Student: Which surface does this minibinder cover on its target, a winged helix family two-component transcriptional regulator from the Parcubacteria group?

Target: MRDMSKLSKTKPTKTKVKDKTILIIEDDRFVSGMYADKLISVGFKVHSAFDGEAGLNLALANHPDIILLDVMLPIIDGFEVLRRLKSNKELASVPVIILSNLGDPEQVKTGLKLGASDYMIKAYFVPSEVLAHIQALVK

Starting binder: MTIEEYRDDIEFDKGLIAYLKKKLVRTKAKLAAAIAAGASEAEIERLRDKVRYTKKMIRDTKKLKGRTERKLAAAQQ

Predicted starting complex, target first:
């Protein structure tokens, strides 16, 4: 290996997401784990909730920098979770991306009116695109 | 996107498709058992919806993976 050049000696820099926390609210544990693993690999701290009430409790306990929310949840639906997040003074400013396969136009409109920062249909966005949207919001 | 990012996205979707195919088999088995056991019409319809939804997710994820594969092939030209 030649050592006379002005090679950069820095390690690959992790993204600006270091020390940032994501809460994933998704009832399918395998799907949740797939997204969690991807996000951990790029430097996020990840909390996972598998129903809406657990999600609300973890959001209050951990004050995440961003929330990924599937609206197709058991017990209380994700639109109600979003409404409660946005009604809580401590959590209302936390950006919420809806990441769900539920996405007809009226449901997308509802999520955005309730204060979601973005609505992404899982089957239309590769994980790298989801990550790019997350990074844009957590700067 | 980089070639490595395309490959990572393809592997993610490949794993998801494999999981969803296994989930579909399990859900179909649950539906068959519920019918044989005389479960309520509401429970049978819930399981039918879950089968239909899982099939849709497999189809749509396969389309997304195919799109990414074409982008990767183009990037390697």

Tutor: It covers a largely nonpolar patch with polar edges. In binder helix 1, F12 lies against target M34, Y35 and P127, D9 hydrogen-bonds to target S128, and Y19 and K23 engage target D28. Helix 2 reaches target M72, N101 and the stretch from A123 to E129. All structures and outcomes here are model predictions, untested by experiment.

Student: What does the first step, G15L/L16F in binder helix 1, do?

Tutor: The pair is predicted to be damaging, so the starting design remains the incumbent, our best so far. L15 only grazes target F30 and M34, as glycine does, while F16 keeps leucine's contact with target M34 and adds K122. The extra bulk may fit poorly, but neither swap can be singled out.

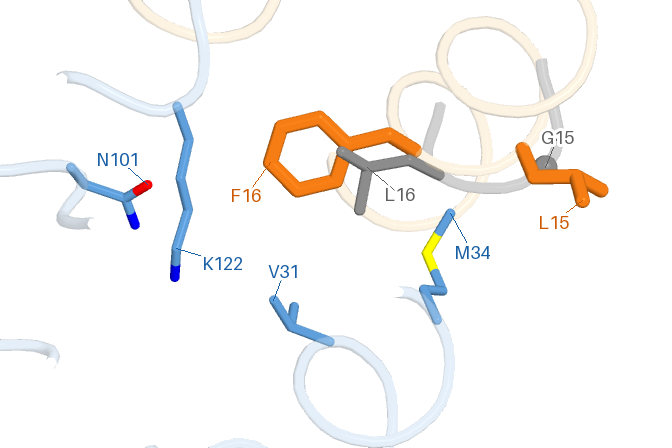
Binder G15L/L16F near target V31, M34, N101 and K122, with old side chains gray, new ones orange and target residues blue. The close-ups each come from a single predicted structure, whose polar contacts are dashed; a bond that most other predictions lack is treated as absent in the text.

Student: And G15D alone?

Tutor: That is predicted to be advantageous and becomes the incumbent. Aspartate still just brushes target F30 and M34, while binder M57 loses target N101 and binder L64 loses target Y124 and F125. These contacts don't explain the gain.

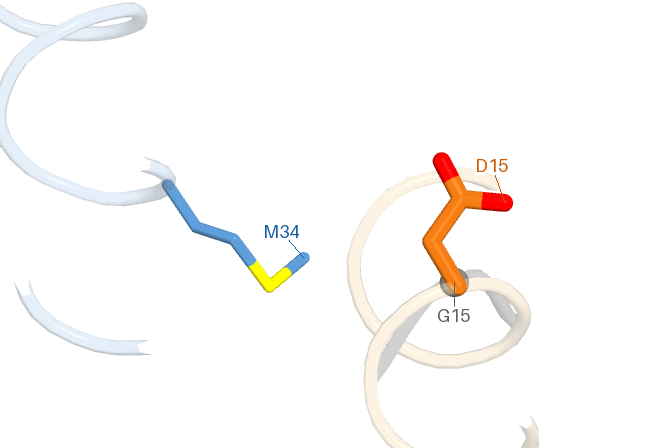
Binder G15D beside target M34.

Student: What about D60H/R67F in helix 2?

Tutor: The prediction is severely damaging, so both are dropped. H60 adds target Y124 to aspartate's contact with A123, but F67 loses arginine's faint touch on Y124. New contacts form elsewhere, including binder M57 with target K122, so more contact need not mean a better design.

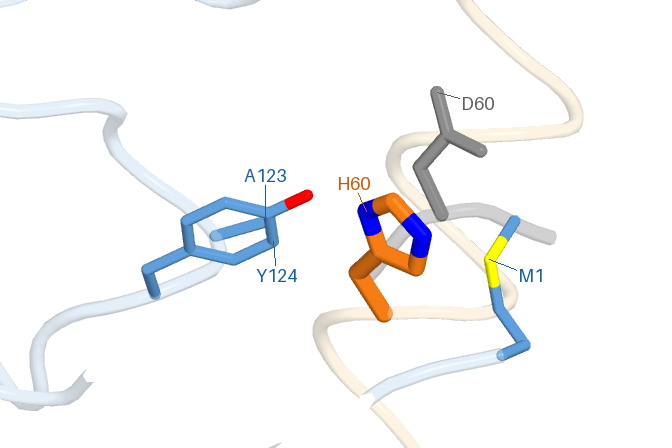
Binder D60H with target M1, A123 and Y124.

Student: How does L64F fare, also in helix 2?

Tutor: It is predicted to be highly damaging and is discarded. Leucine rests against target V126; phenylalanine also reaches A123, Y124 and E129. The binder shifts, and its D9 loses target P127 and a hydrogen bond to the S128 backbone. The ring probably needs more room than the original arrangement allows.

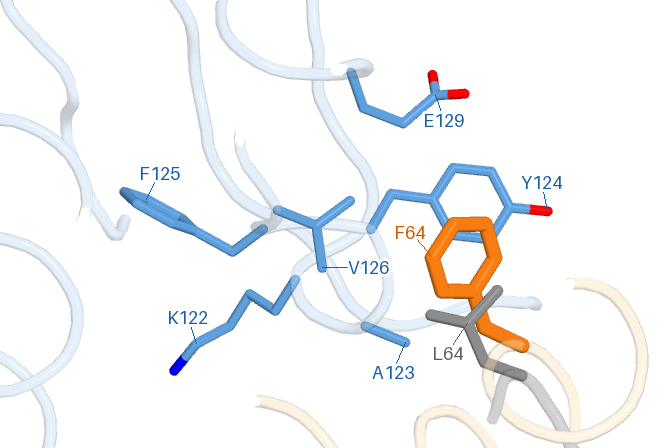
Binder L64F along target K122 to V126 and E129.

Student: What happens with Y19H in helix 1?

Tutor: It is predicted to be advantageous, and the incumbent now carries G15D/Y19H. Like tyrosine, histidine hydrogen-bonds to target D28 and lies against D28 and F30. Binder M57 regains target N101 and binder L64 regains target Y124 and F125, though binder D60 loses target A123. Perhaps the smaller ring preserves the polar link while letting helix 2 settle.

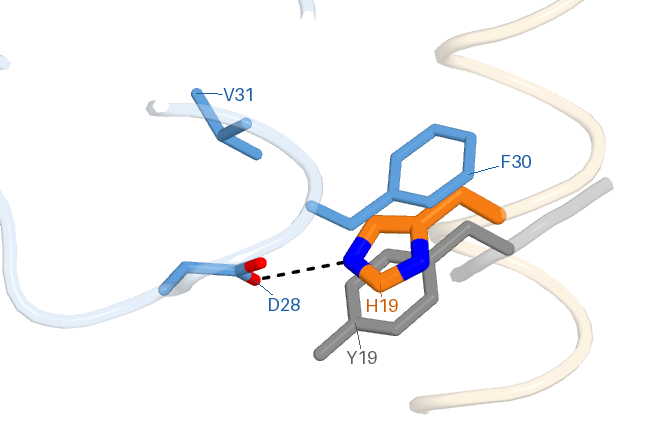
Binder Y19H with target D28, F30 and V31.

Student: And D8N, earlier in that helix?

Tutor: The swap is predicted to be tolerated, with no real gain, so the incumbent stays. Neither side chain contacts the target steadily, which may be why removing the charge matters little.

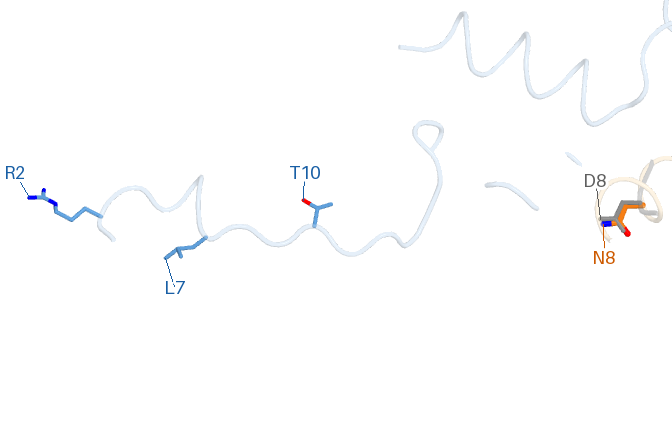
Binder D8N with target R2, L7 and T10.

Student: What about E4H/Y53W, one swap in each helix?

Tutor: Together they are predicted to be tolerated, without displacing the incumbent. Position 4 has no lasting target contact either way. Tryptophan keeps tyrosine's contact with target M72 and adds N101 and L102, and binder R67 gains a hydrogen bond to the target Y124 backbone, all without net benefit.

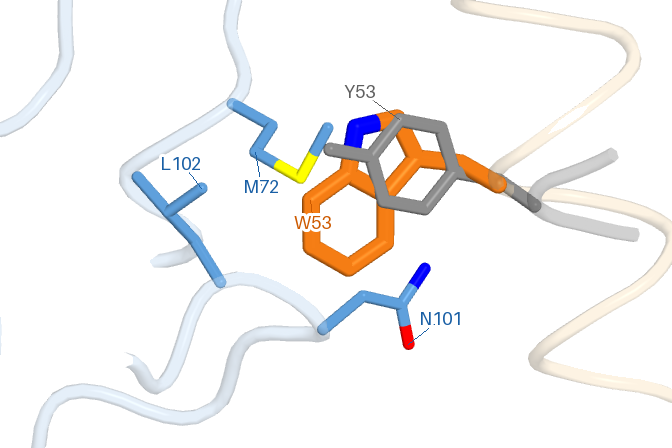
Binder Y53W with target M72, N101 and L102.

Student: And E4H by itself?

Tutor: Tolerated is the prediction, and the incumbent stands. Neither glutamate nor histidine holds on to the target here. This suggests Y53W is also roughly neutral in the previous step.

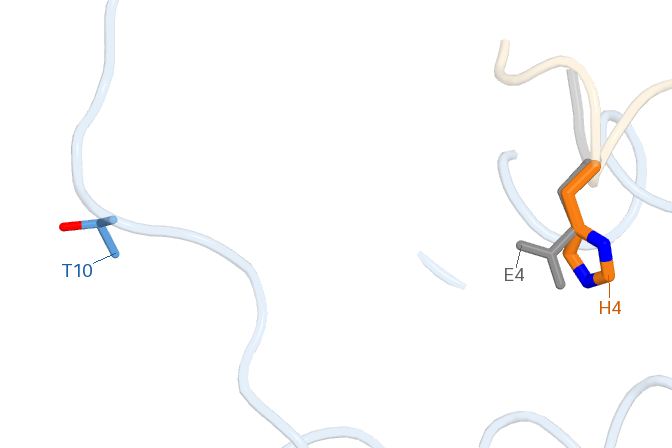
Binder E4H with target T10.

Student: What does G66A do in helix 2?

Tutor: It is predicted to be tolerated and is not kept. Alanine generally suits helices better than glycine, but neither engages the target here, and no advantage appears.

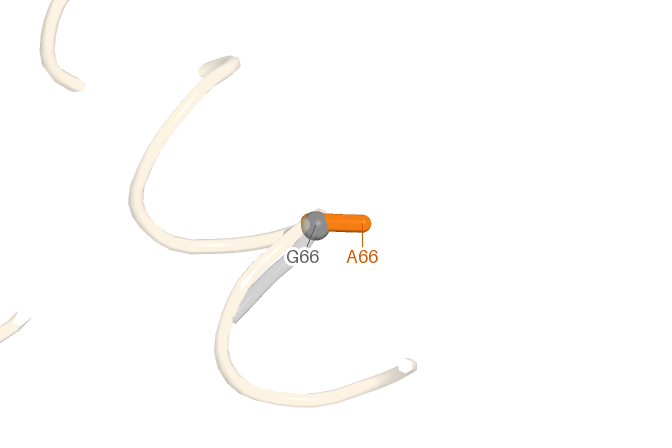
Binder G66A, with no target residue close enough to draw.

Student: How about F12H in helix 1?

Tutor: This is predicted to be severely damaging, so phenylalanine stays. Histidine retains target M34 and P127 but loses Y35. A smaller, more polar ring probably fills this hydrophobic site less well.

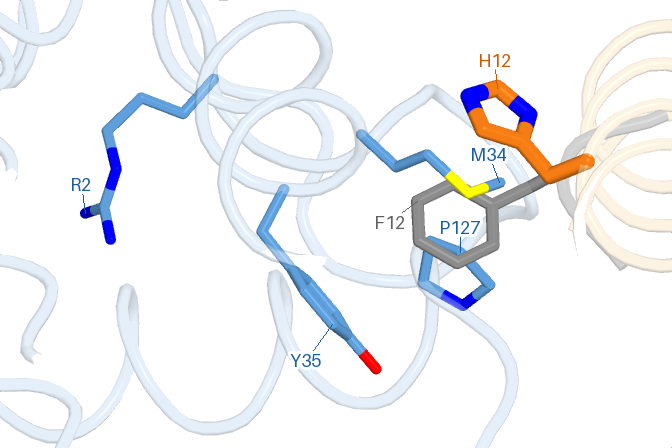
Binder F12H with target R2, M34, Y35 and P127.

Student: And its neighbour, E11D?

Tutor: The predictions call it tolerated, leaving the incumbent unchanged. The side chain shortens but keeps its charge, and neither version makes a stable target contact.

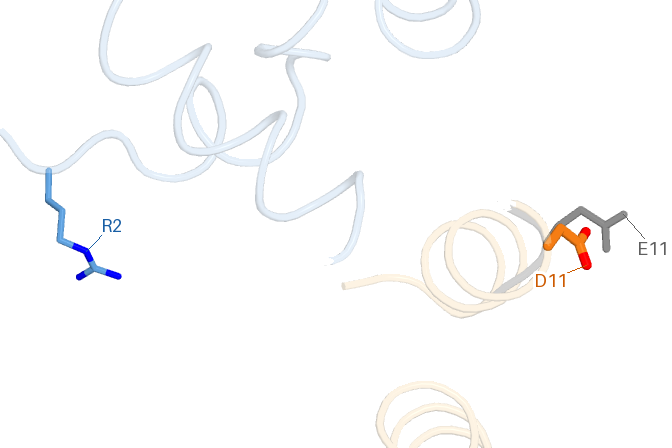
Binder E11D with target R2.

Student: What comes of D9K/L16F, both in helix 1?

Tutor: The combination is predicted to be highly damaging and is rejected. In the incumbent, D9 sits against target V126, P127 and S128, hydrogen-bonding to S128, including its backbone, while L16 meets target M34. The variant cannot be placed reliably on the target. Lysine cannot accept hydrogen bonds as aspartate does, a plausible cause, but L16F may contribute.

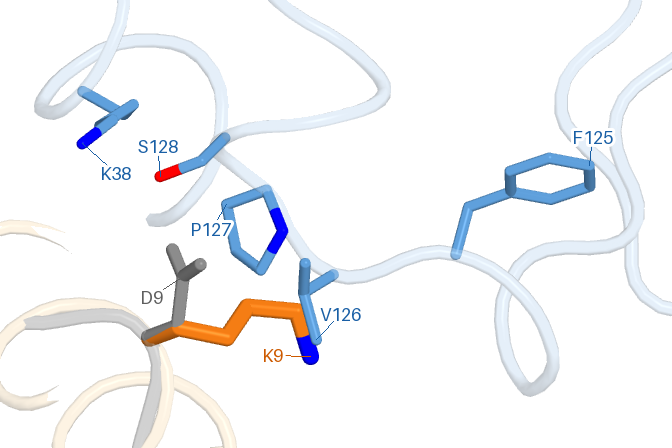
Binder D9K, with the variant laid onto the incumbent's pose, near target K38 and F125 to S128.

Student: And E4Y/F12L in the same helix?

Tutor: The predicted effect is severely damaging, so neither is kept. Position 4 still has no steady partner. L12 keeps target M34 and P127 but trades Y35 for K38, and the binder shifts, its D8 and D9 forming salt bridges with that lysine. Losing Y35 echoes F12H and points toward position 12, though this step doesn't isolate it.

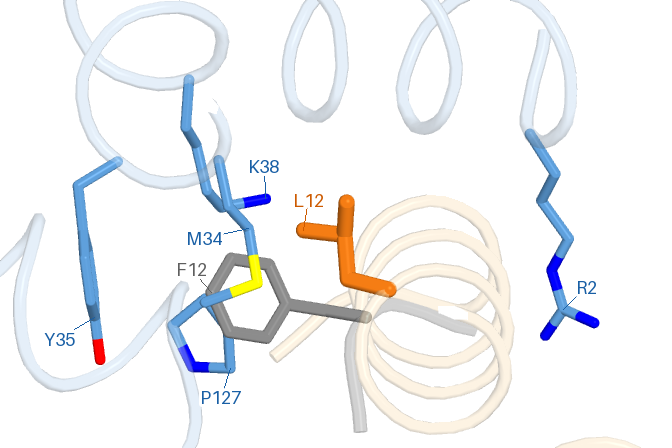
Binder F12L with target R2, M34, Y35, K38 and P127.

Student: What about D13Y, one position along?

Tutor: It is predicted to be very damaging, and the incumbent holds. Aspartate skims target V126 and P127, whereas tyrosine presses against both. Despite new polar links elsewhere, binder L64 loses target F125 and V126, suggesting that the large ring crowds it out.

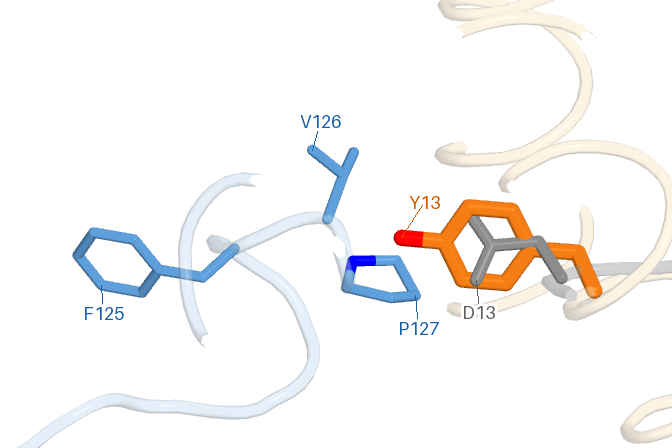
Binder D13Y with target F125, V126 and P127.

Student: How does E5Y do, near the start of helix 1?

Tutor: That swap is predicted to be damaging and is set aside. Glutamate's light touch on target S128 disappears, as does binder M1's contact with that serine, although binder D60 regains target A123. Tyrosine may unsettle this edge of the interface.

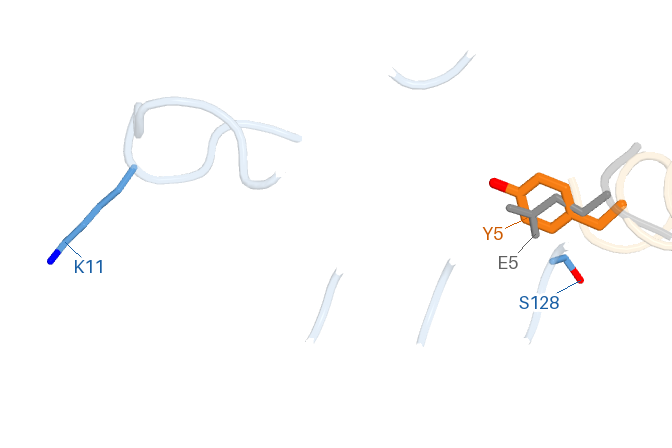
Binder E5Y with target K11 and S128.

Student: And D13L/Y53R, across both helices?

Tutor: The pair is predicted to be advantageous and joins the incumbent. L13 brushes target V126, no longer P127; R53 lies against target M72 as tyrosine does; and binder T68 gains target V126. Leucine may suit these nonpolar surroundings without tyrosine's crowding at position 13, but the credit cannot be divided between the swaps.

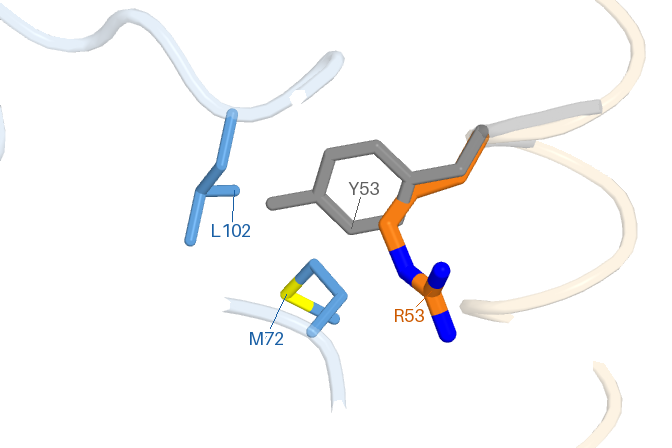
Binder Y53R with target M72 and L102.

Student: What does R67H do in helix 2?

Tutor: It is predicted to be tolerated, with no gain, so arginine remains. Arginine only grazes target A123 and Y124, and histidine makes no persistent contact, so little seems to be at stake.

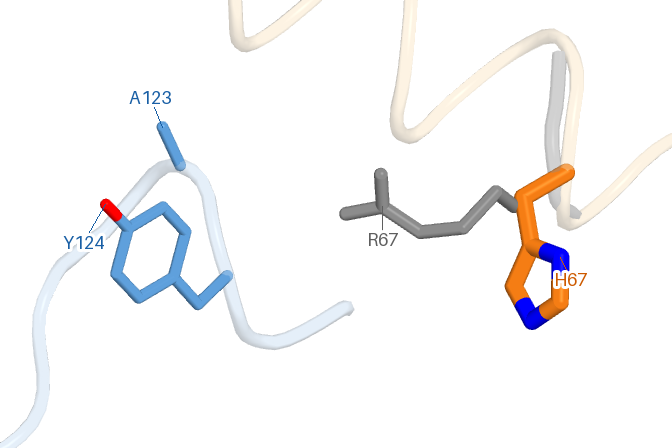
Binder R67H with target A123 and Y124.

Student: Which design comes out best overall?

Tutor: The one carrying D13L/G15D/Y19H/Y53R, which is predicted to be far better than the start and has a confidently modelled interface.

Final binder: MTIEEYRDDIEFLKDLIAHLKKKLVRTKAKLAAAIAAGASEAEIERLRDKVRRTKKMIRDTKKLKGRTERKLAAAQQ

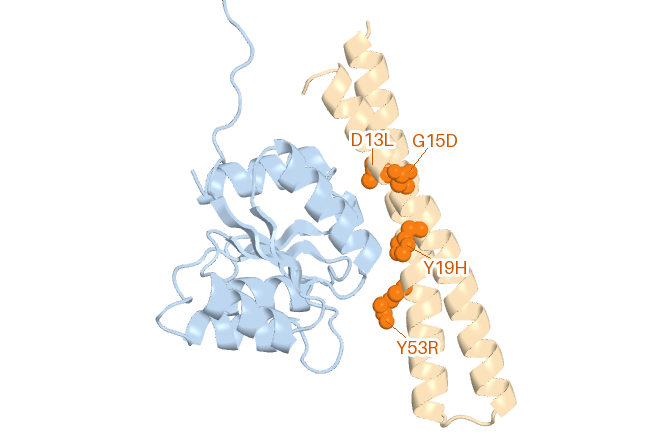
The final complex, with the target pale blue, the binder pale orange and side chains that differ from the start as orange spheres.

Student: So what does this target want from a binder?

Tutor: The predictions favor phenylalanine at binder position 12, against target M34, Y35 and P127, and leucine at 64, along target Y124 to V126. They favor histidine over tyrosine at 19, hydrogen-bonding to target D28, and aspartate over glycine at 15. The best design also keeps D9 as a hydrogen-bond acceptor for target S128, L16 against target M34 and K23 paired with target D28, though none is varied alone. Binder L13 and R53 are favored as a pair.

The predictions argue against aromatic rings at binder positions 5, 13 and 64, and against histidine at 12. Every variant containing L16F fares worse too, as do D60H/R67F and E4Y/F12L. Conservative swaps away from the interface change little. Overall, the predictions favor side chains that fit this patch while preserving the hydrogen bonds at its edges, and extra bulk that simply adds contacts brings no reward.